# Substitutions in a minibinder against a cyanobacterial glycosyltransferase

The target is a glycosyltransferase from Cyanophyceae, possibly a single domain of it.

Target sequence: MKILVASHTYIVDLNCEKFEALAKLEPNIEVTIIVPKKWKPGGVQNKIVETKPRQEGNFRVVPISNFSQNNQGLLTFGSDIIKLLNNFRPQIIQVEQGVKSFAYAQLITLNKLLNLQAKNVFLPGGIFPINLNFLFLI

Starting binder: EYIVVPDGDDPLNTDDPRIISIIGEPSPDSDDDDSMTWEVMLKNGKIIKFKATFDDEEEEFTIEVIEEEN

Folding the sequences together gives this model.
Amino acid sequence: MKILVASHTYIVDLNCEKFEALAKLEPNIEVTIIVPKKWKPGGVQNKIVETKPRQEGNFRVVPISNFSQNNQGLLTFGSDIIKLLNNFRPQIIQVEQGVKSFAYAQLITLNKLLNLQAKNVFLPGGIFPINLNFLFLI
Amino acid sequence: EYIVVPDGDDPLNTDDPRIISIIGEPSPDSDDDDSMTWEVMLKNGKIIKFKATFDDEEEEFTIEVIEEEN
């Protein structure tokens, strides 16, 4: 089963640990997390974080070119997402952004245009844990 | 306010979806950040322009095809 997860919050490696643990427990589940290539975290930081790709078996984090580097609502992905979506072809597209997310609008559009037939899951706020019992039933 | 669902000869519902690129930067409409547009180019050179609009009261998007360019 192929799961795409999209959120700027996964530029922080610690936030990825739940999906890394899932991927280790379930080798038949492929998890691809997409993040903005360049992101300026909020607060007092005045630095752009450039995320590098990483992969371990059935788990990976893939930075995608992005527009808007500091507004999670306006975050959208550039054309390099198209190659990833065509090659990966997820069954689940999960977006973990605020309630106003143009990345979500973009991904539901690409789901139709690329005929992925993926289930769209939108988790506004991006802080609710995934129910691992539900994932194990698949 | 509605999501456009492709039907029949609609380019969004091609048998062979051949998207090449996203063209142009997404941008807010006017002084308002509740709408954004972007373009995609298909392999046949056709360009489809989208407009996504967020309704703050209903907390939902409307996505529509607004024009096609050669």

All structures and changes in binding described here were predicted, not measured.

## E25->I + M36->A + F61->L

This candidate was predicted to bind far more weakly than the starting design, with no reliable pose. Binder strand residues M36 and F61 had both rested on target F102, with F61 also covering K100, S101 and A105, while E25 lay against target F67. Shrinking M36 and F61 probably removed needed hydrophobic surface.

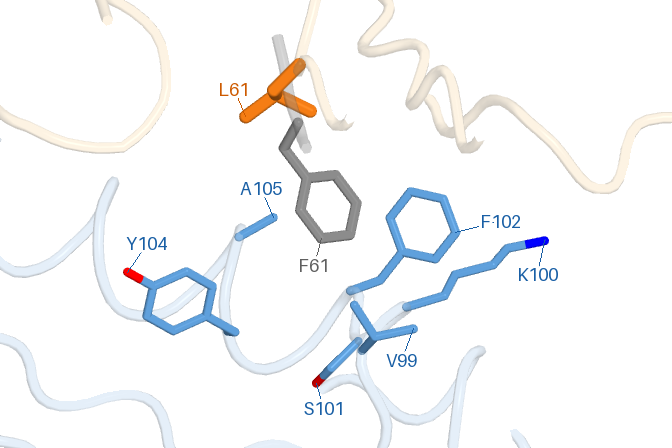
F61->L near target K100, F102 and A105, with the old side chain gray, the new one orange and target residues blue. Here and below, any dashes link polar atoms that lie close in one sampled model; the text counts only contacts that most of the models share.

## Y2->P + L12->F + D16->E + D34->N

Computed binding went up, and this became the running best. In a binder loop, the larger F12 kept leucine's contact with target L113 and added K112, whose long aliphatic stem can support a ring. N34 replaced a salt bridge to target K100 with a hydrogen bond, and binder I3 also reached K112. Positions 2 and 16 made no lasting contact, and no substitution could be credited alone.

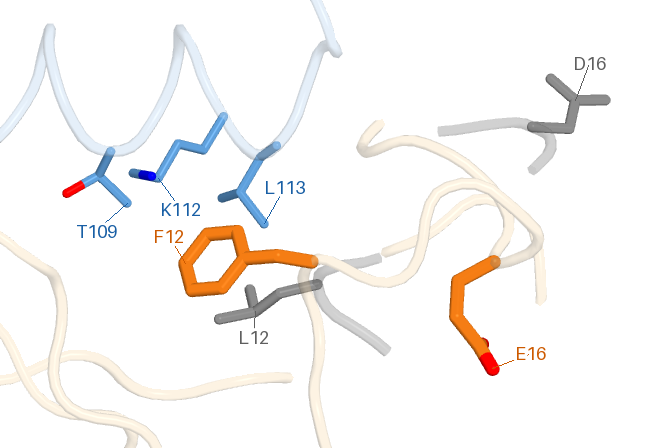
L12->F and D16->E, with target T109, K112 and L113.

## I22->L + S35->D + F61->E

The calculation strongly disfavored this set and found no dependable pose. Binder I22 had sat against target S79 and I82, while S35 only grazed F102. Replacing F61 with a carboxylate where the ring had met target F102 and A105 was a plausible cause, even with K100 nearby.

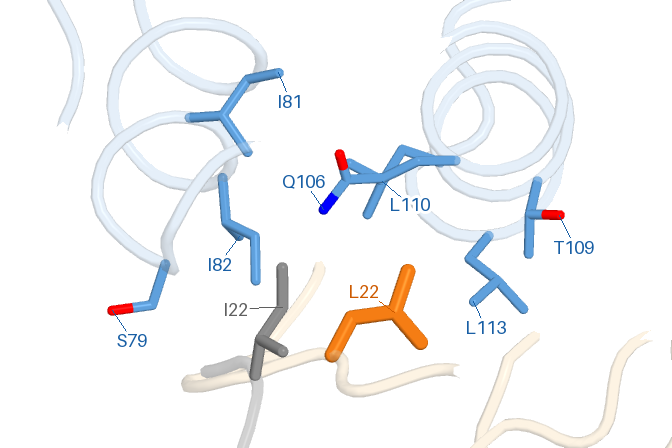
I22->L beside target S79, I82 and Q106.

## P11->V + G24->P + D56->E

This candidate came out ahead in the prediction and was carried forward. Where glycine had offered no steady contact, the ring of binder strand residue P24 met target F67, a pairing that often packs well. Loop residues V11 and E56 stayed clear of the target. The pose also shifted, costing contacts with target K112 and S79, so proline's role remained an inference.

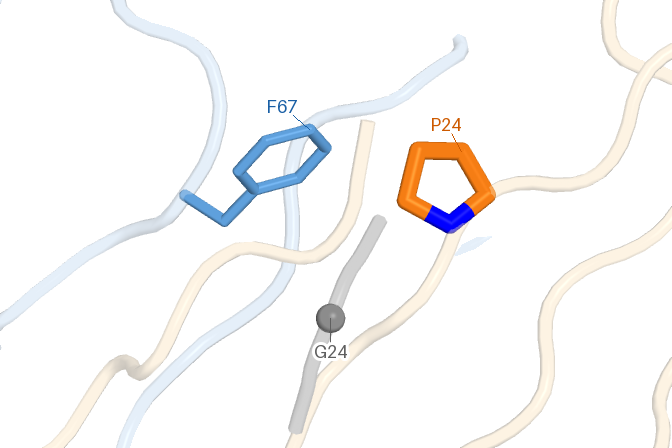
G24->P next to target F67.

## D10->W + E16->D + S35->A + F61->I

Predicted binding fell sharply, and no pose could be trusted. Binder positions 10, 16 and 35 had only brushed the target, which made F61 the main suspect. Isoleucine is hydrophobic but may not replace a flat ring spread over target K100, S101, F102 and A105.

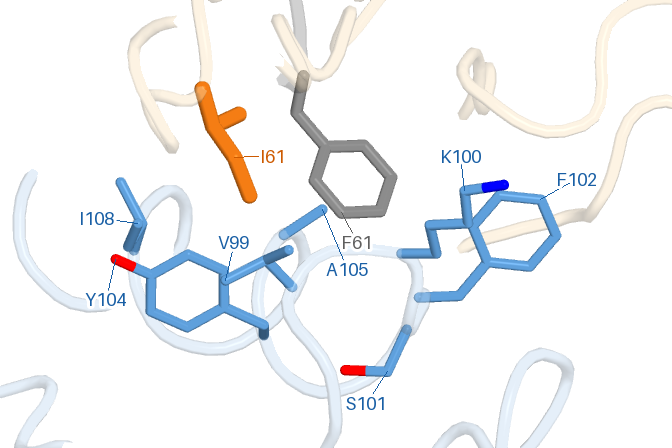
F61->I with target K100, S101, F102 and A105.

## P6->F + S30->D + L42->Y

These substitutions were expected to enhance affinity, and all three joined the running best. In the binder's first strand, P6 had made no steady contact, whereas F6 lay across target helix residues I108, T109 and K112. The pose moved, bringing binder P2 onto target V99, Y104 and F122 while loosening binder F50 and I63. D30 stayed off the target and Y42 just skimmed L113, so the added nonpolar packing likely explained the gain.

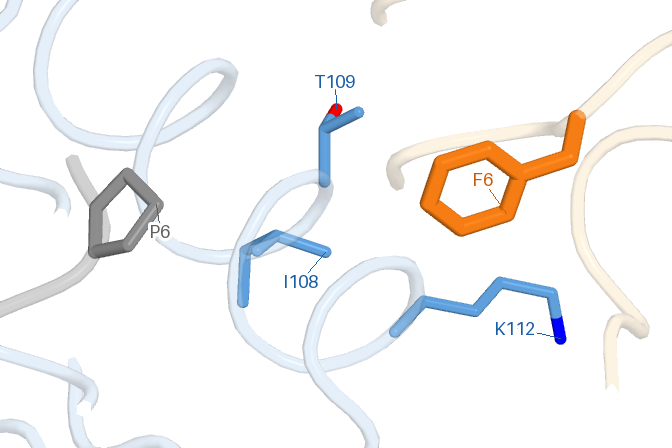
P6->F against target I108, T109 and K112.

## F6->R + I22->S + M36->R

The candidate came out far behind the running best in the prediction. Binder R6 lost the ring's contacts, and S22 lost both the hydrogen bonds to target S79 and the packing against I82 and Q106. R36 kept target L74 and F102 but gave up F67 and T76, and the pose shifted. Polar side chains appeared poorly suited to these largely nonpolar sites.

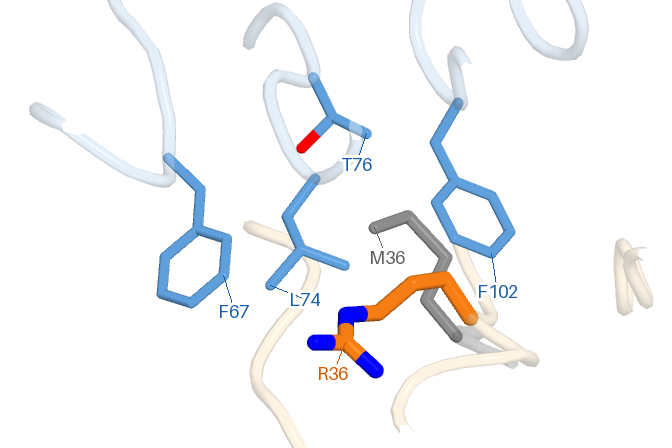
M36->R among target F67, L74, T76 and F102.

## S35->L + E56->D + F61->S + I63->S

Computed binding dropped steeply, leaving the pose uncertain. Binder S35, E56 and I63 had been marginal at the interface. Serine at 61 would leave the patch around target F102 and A105 largely uncovered, the likeliest reason for the loss.

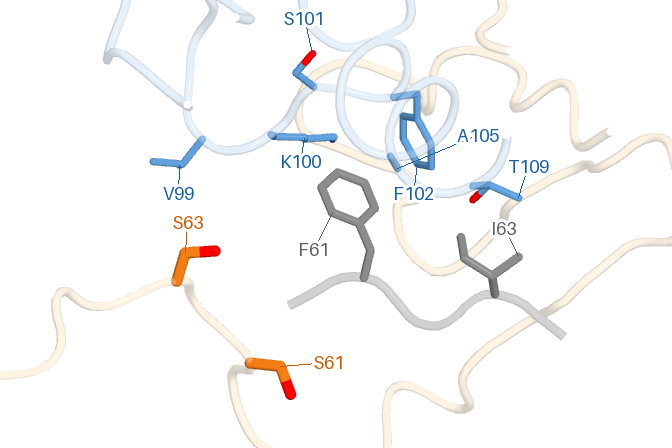
F61->S and I63->S near target F102, A105 and T109.

## F12->M + P26->I + S35->G + F54->H

Much weaker binding was predicted, without a credible pose. Binder F12 had packed against target K112 and L113, P26 against F67, and F54 against V99 and K100. Altering these separate supports together, while putting flexible glycine in a strand, made the blame impossible to assign.

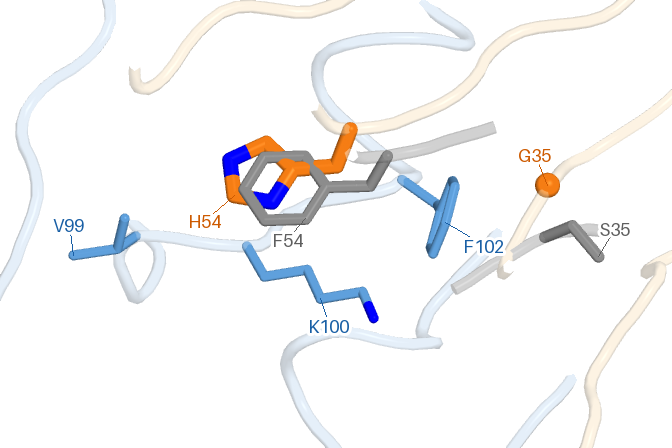
F54->H and S35->G with target V99, K100 and F102.

## V4->D + I19->V + F50->Y + F54->H

This set was expected to reduce affinity. Charged D4 in the binder's first strand lost valine's contacts with target Y104 and I108, and nearby P2 came off too. The shorter V19 no longer reached target L113, the more polar H54 lost V99, and Y50 kept L113. New contacts from binder I22 and V40 apparently did not make up for the lost packing.

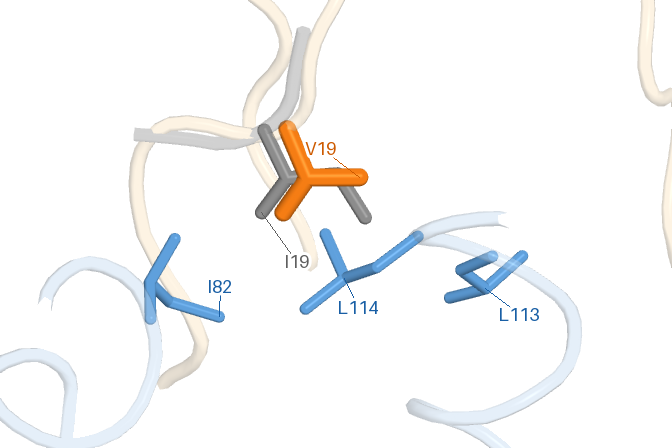
I19->V beside target I82, L113 and L114.

## I20->Y + I22->Y + W38->I

The prediction put this candidate far behind and gave no reliable pose. Binder strand residue W38 had spanned target A105, Q106 and T109, a stretch of helix probably too broad for isoleucine. Tyrosine at 22 may also have crowded target I82 and Q106, while I20 had been peripheral.

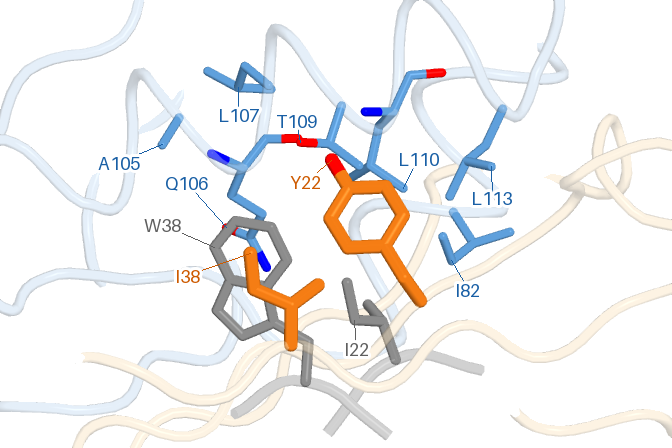
I22->Y and W38->I near target I82, A105, Q106 and T109.

## F6->S + F12->A + E16->D + N34->A

Computed binding went down by a wide margin. Binder S6 and A12 lost all steady contact, releasing the rings' hold around target K112, and the pose shifted. D16 gained a hydrogen bond to target N86, and A34 traded its bond to K100 for contact with F102. Those gains seemed a poor exchange for both aromatics.

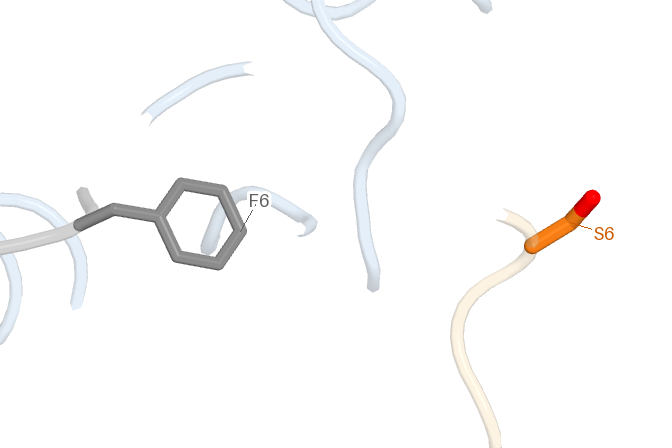
F6->S, with no target residue close enough to be drawn.

## P2->I + F6->Y + F12->L

Despite their conservative look, these substitutions were strongly disfavored by the calculation. Binder Y6 hydrogen-bonded to the backbone of target I108 and T109 but stopped packing against I108. I2 lost target V99, L12 lost K112, and binder E1, V4 and W38 also shed contacts. Small losses of fit may have added up.

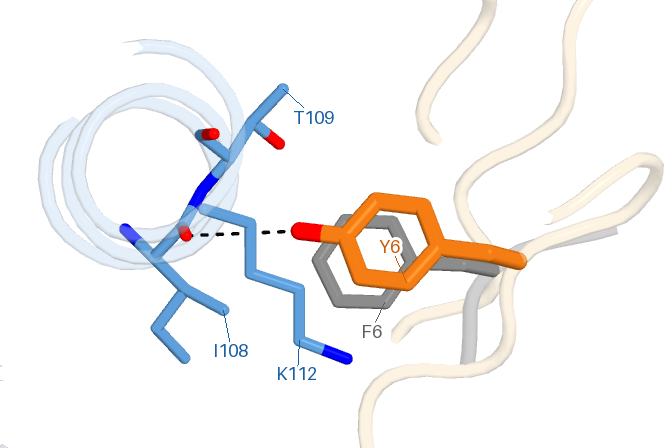
F6->Y with target I108, T109 and K112.

## F12->W + I20->S + N34->W + Y42->W

This candidate was predicted to bind much more weakly, in a different pose. Binder W12 lost target K112 and L113, while W34 exchanged a hydrogen bond for packing against target G73, K100 and F102. S20 and W42 contributed little contact. The extra bulk may have forced the rearrangement.

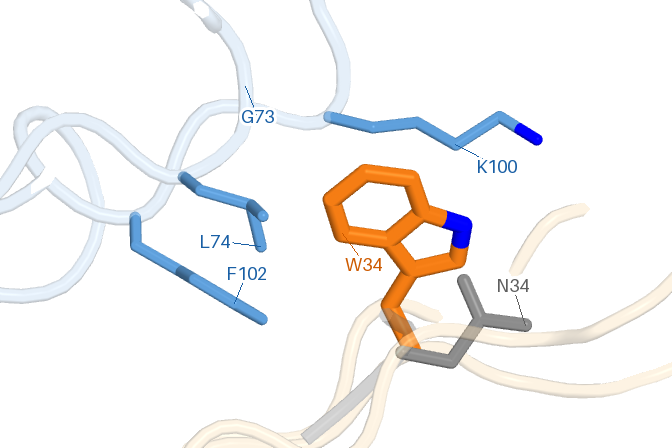
N34->W near target G73, L74, K100 and F102.

## D33->P + F50->N + A52->V

Predicted affinity went down. Binder loop residue P33 preserved the backbone hydrogen bond to target K100 but lost L74, and V52 still met F102. In the same strand as V52, the small, polar N50 no longer reached target L113, suggesting that a hydrophobic partner was missed there.

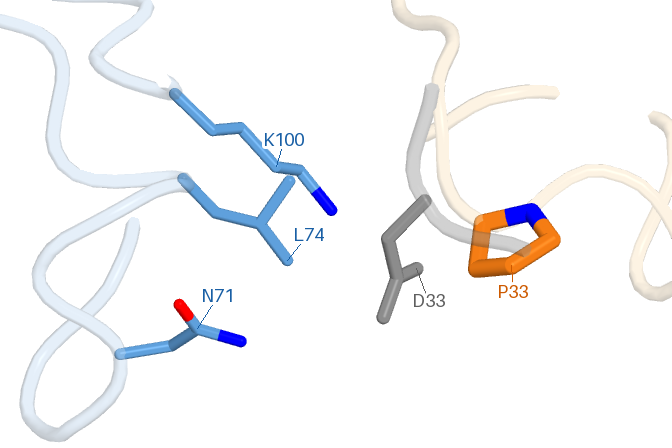
D33->P beside target N71, L74 and K100.

## D33->G + W38->F + I63->L

The calculation placed this set far behind, with no trustworthy pose. Phenylalanine may have been too small to replace binder W38 along target A105, Q106 and T109. Glycine could also have loosened the loop holding target K100, whereas binder I63 had hardly engaged the target.

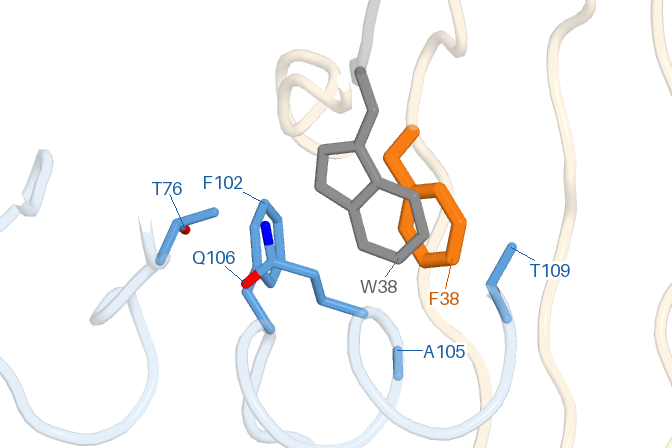
W38->F with target F102, A105, Q106 and T109.

## What the predictions favor

The best design overall was predicted to bind far more tightly than the start, with a confidently modelled interface. It carried Y2->P + P6->F + P11->V + L12->F + D16->E + G24->P + S30->D + D34->N + L42->Y + D56->E.

Final binder: EPIVVFDGDDVFNTDEPRIISIIPEPSPDDDDDNSMTWEVMYKNGKIIKFKATFDEEEEEFTIEVIEEEN

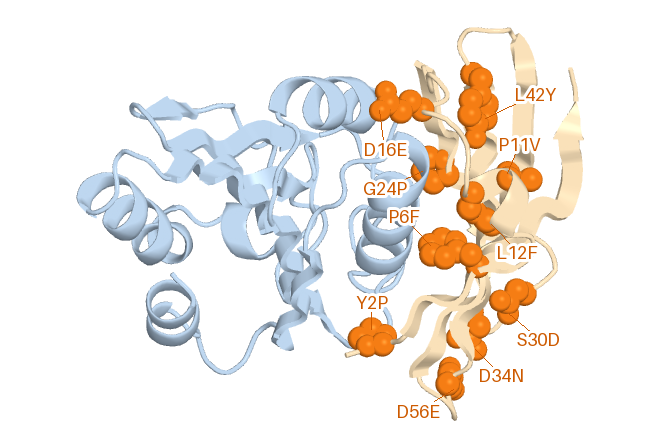
The final complex, with the target pale blue, the binder pale orange and side chains that differ from the start as orange spheres.

Because substitutions always came in groups, each positional preference is an inference. The predictions favored broad hydrophobic coverage of the target helix from F102 to L114. Aromatics supplied much of it: binder F61 at target F102 and A105, W38 at A105 to T109, F6 at I108 to K112, and F12 and F50 at L113. Every candidate that replaced one of these rings came out behind.

Around that core, the calculation favored compact nonpolar residues, with binder P2 and V4 at target Y104, I19 and I22 at I82, and P24 and P26 at F67. Binder M36 covered target L74, T76 and F102, and F54 covered V99. The main modelled hydrogen bonds ran from binder I22 to target S79 and from binder loop residues 32 to 34 to target K100, where a neutral N34 was compatible with improved predicted binding.

The predictions argued against shrinking the aromatic anchors, putting charged or small polar residues on the hydrophobic patches, and assuming that a similar or larger ring would fit equally well.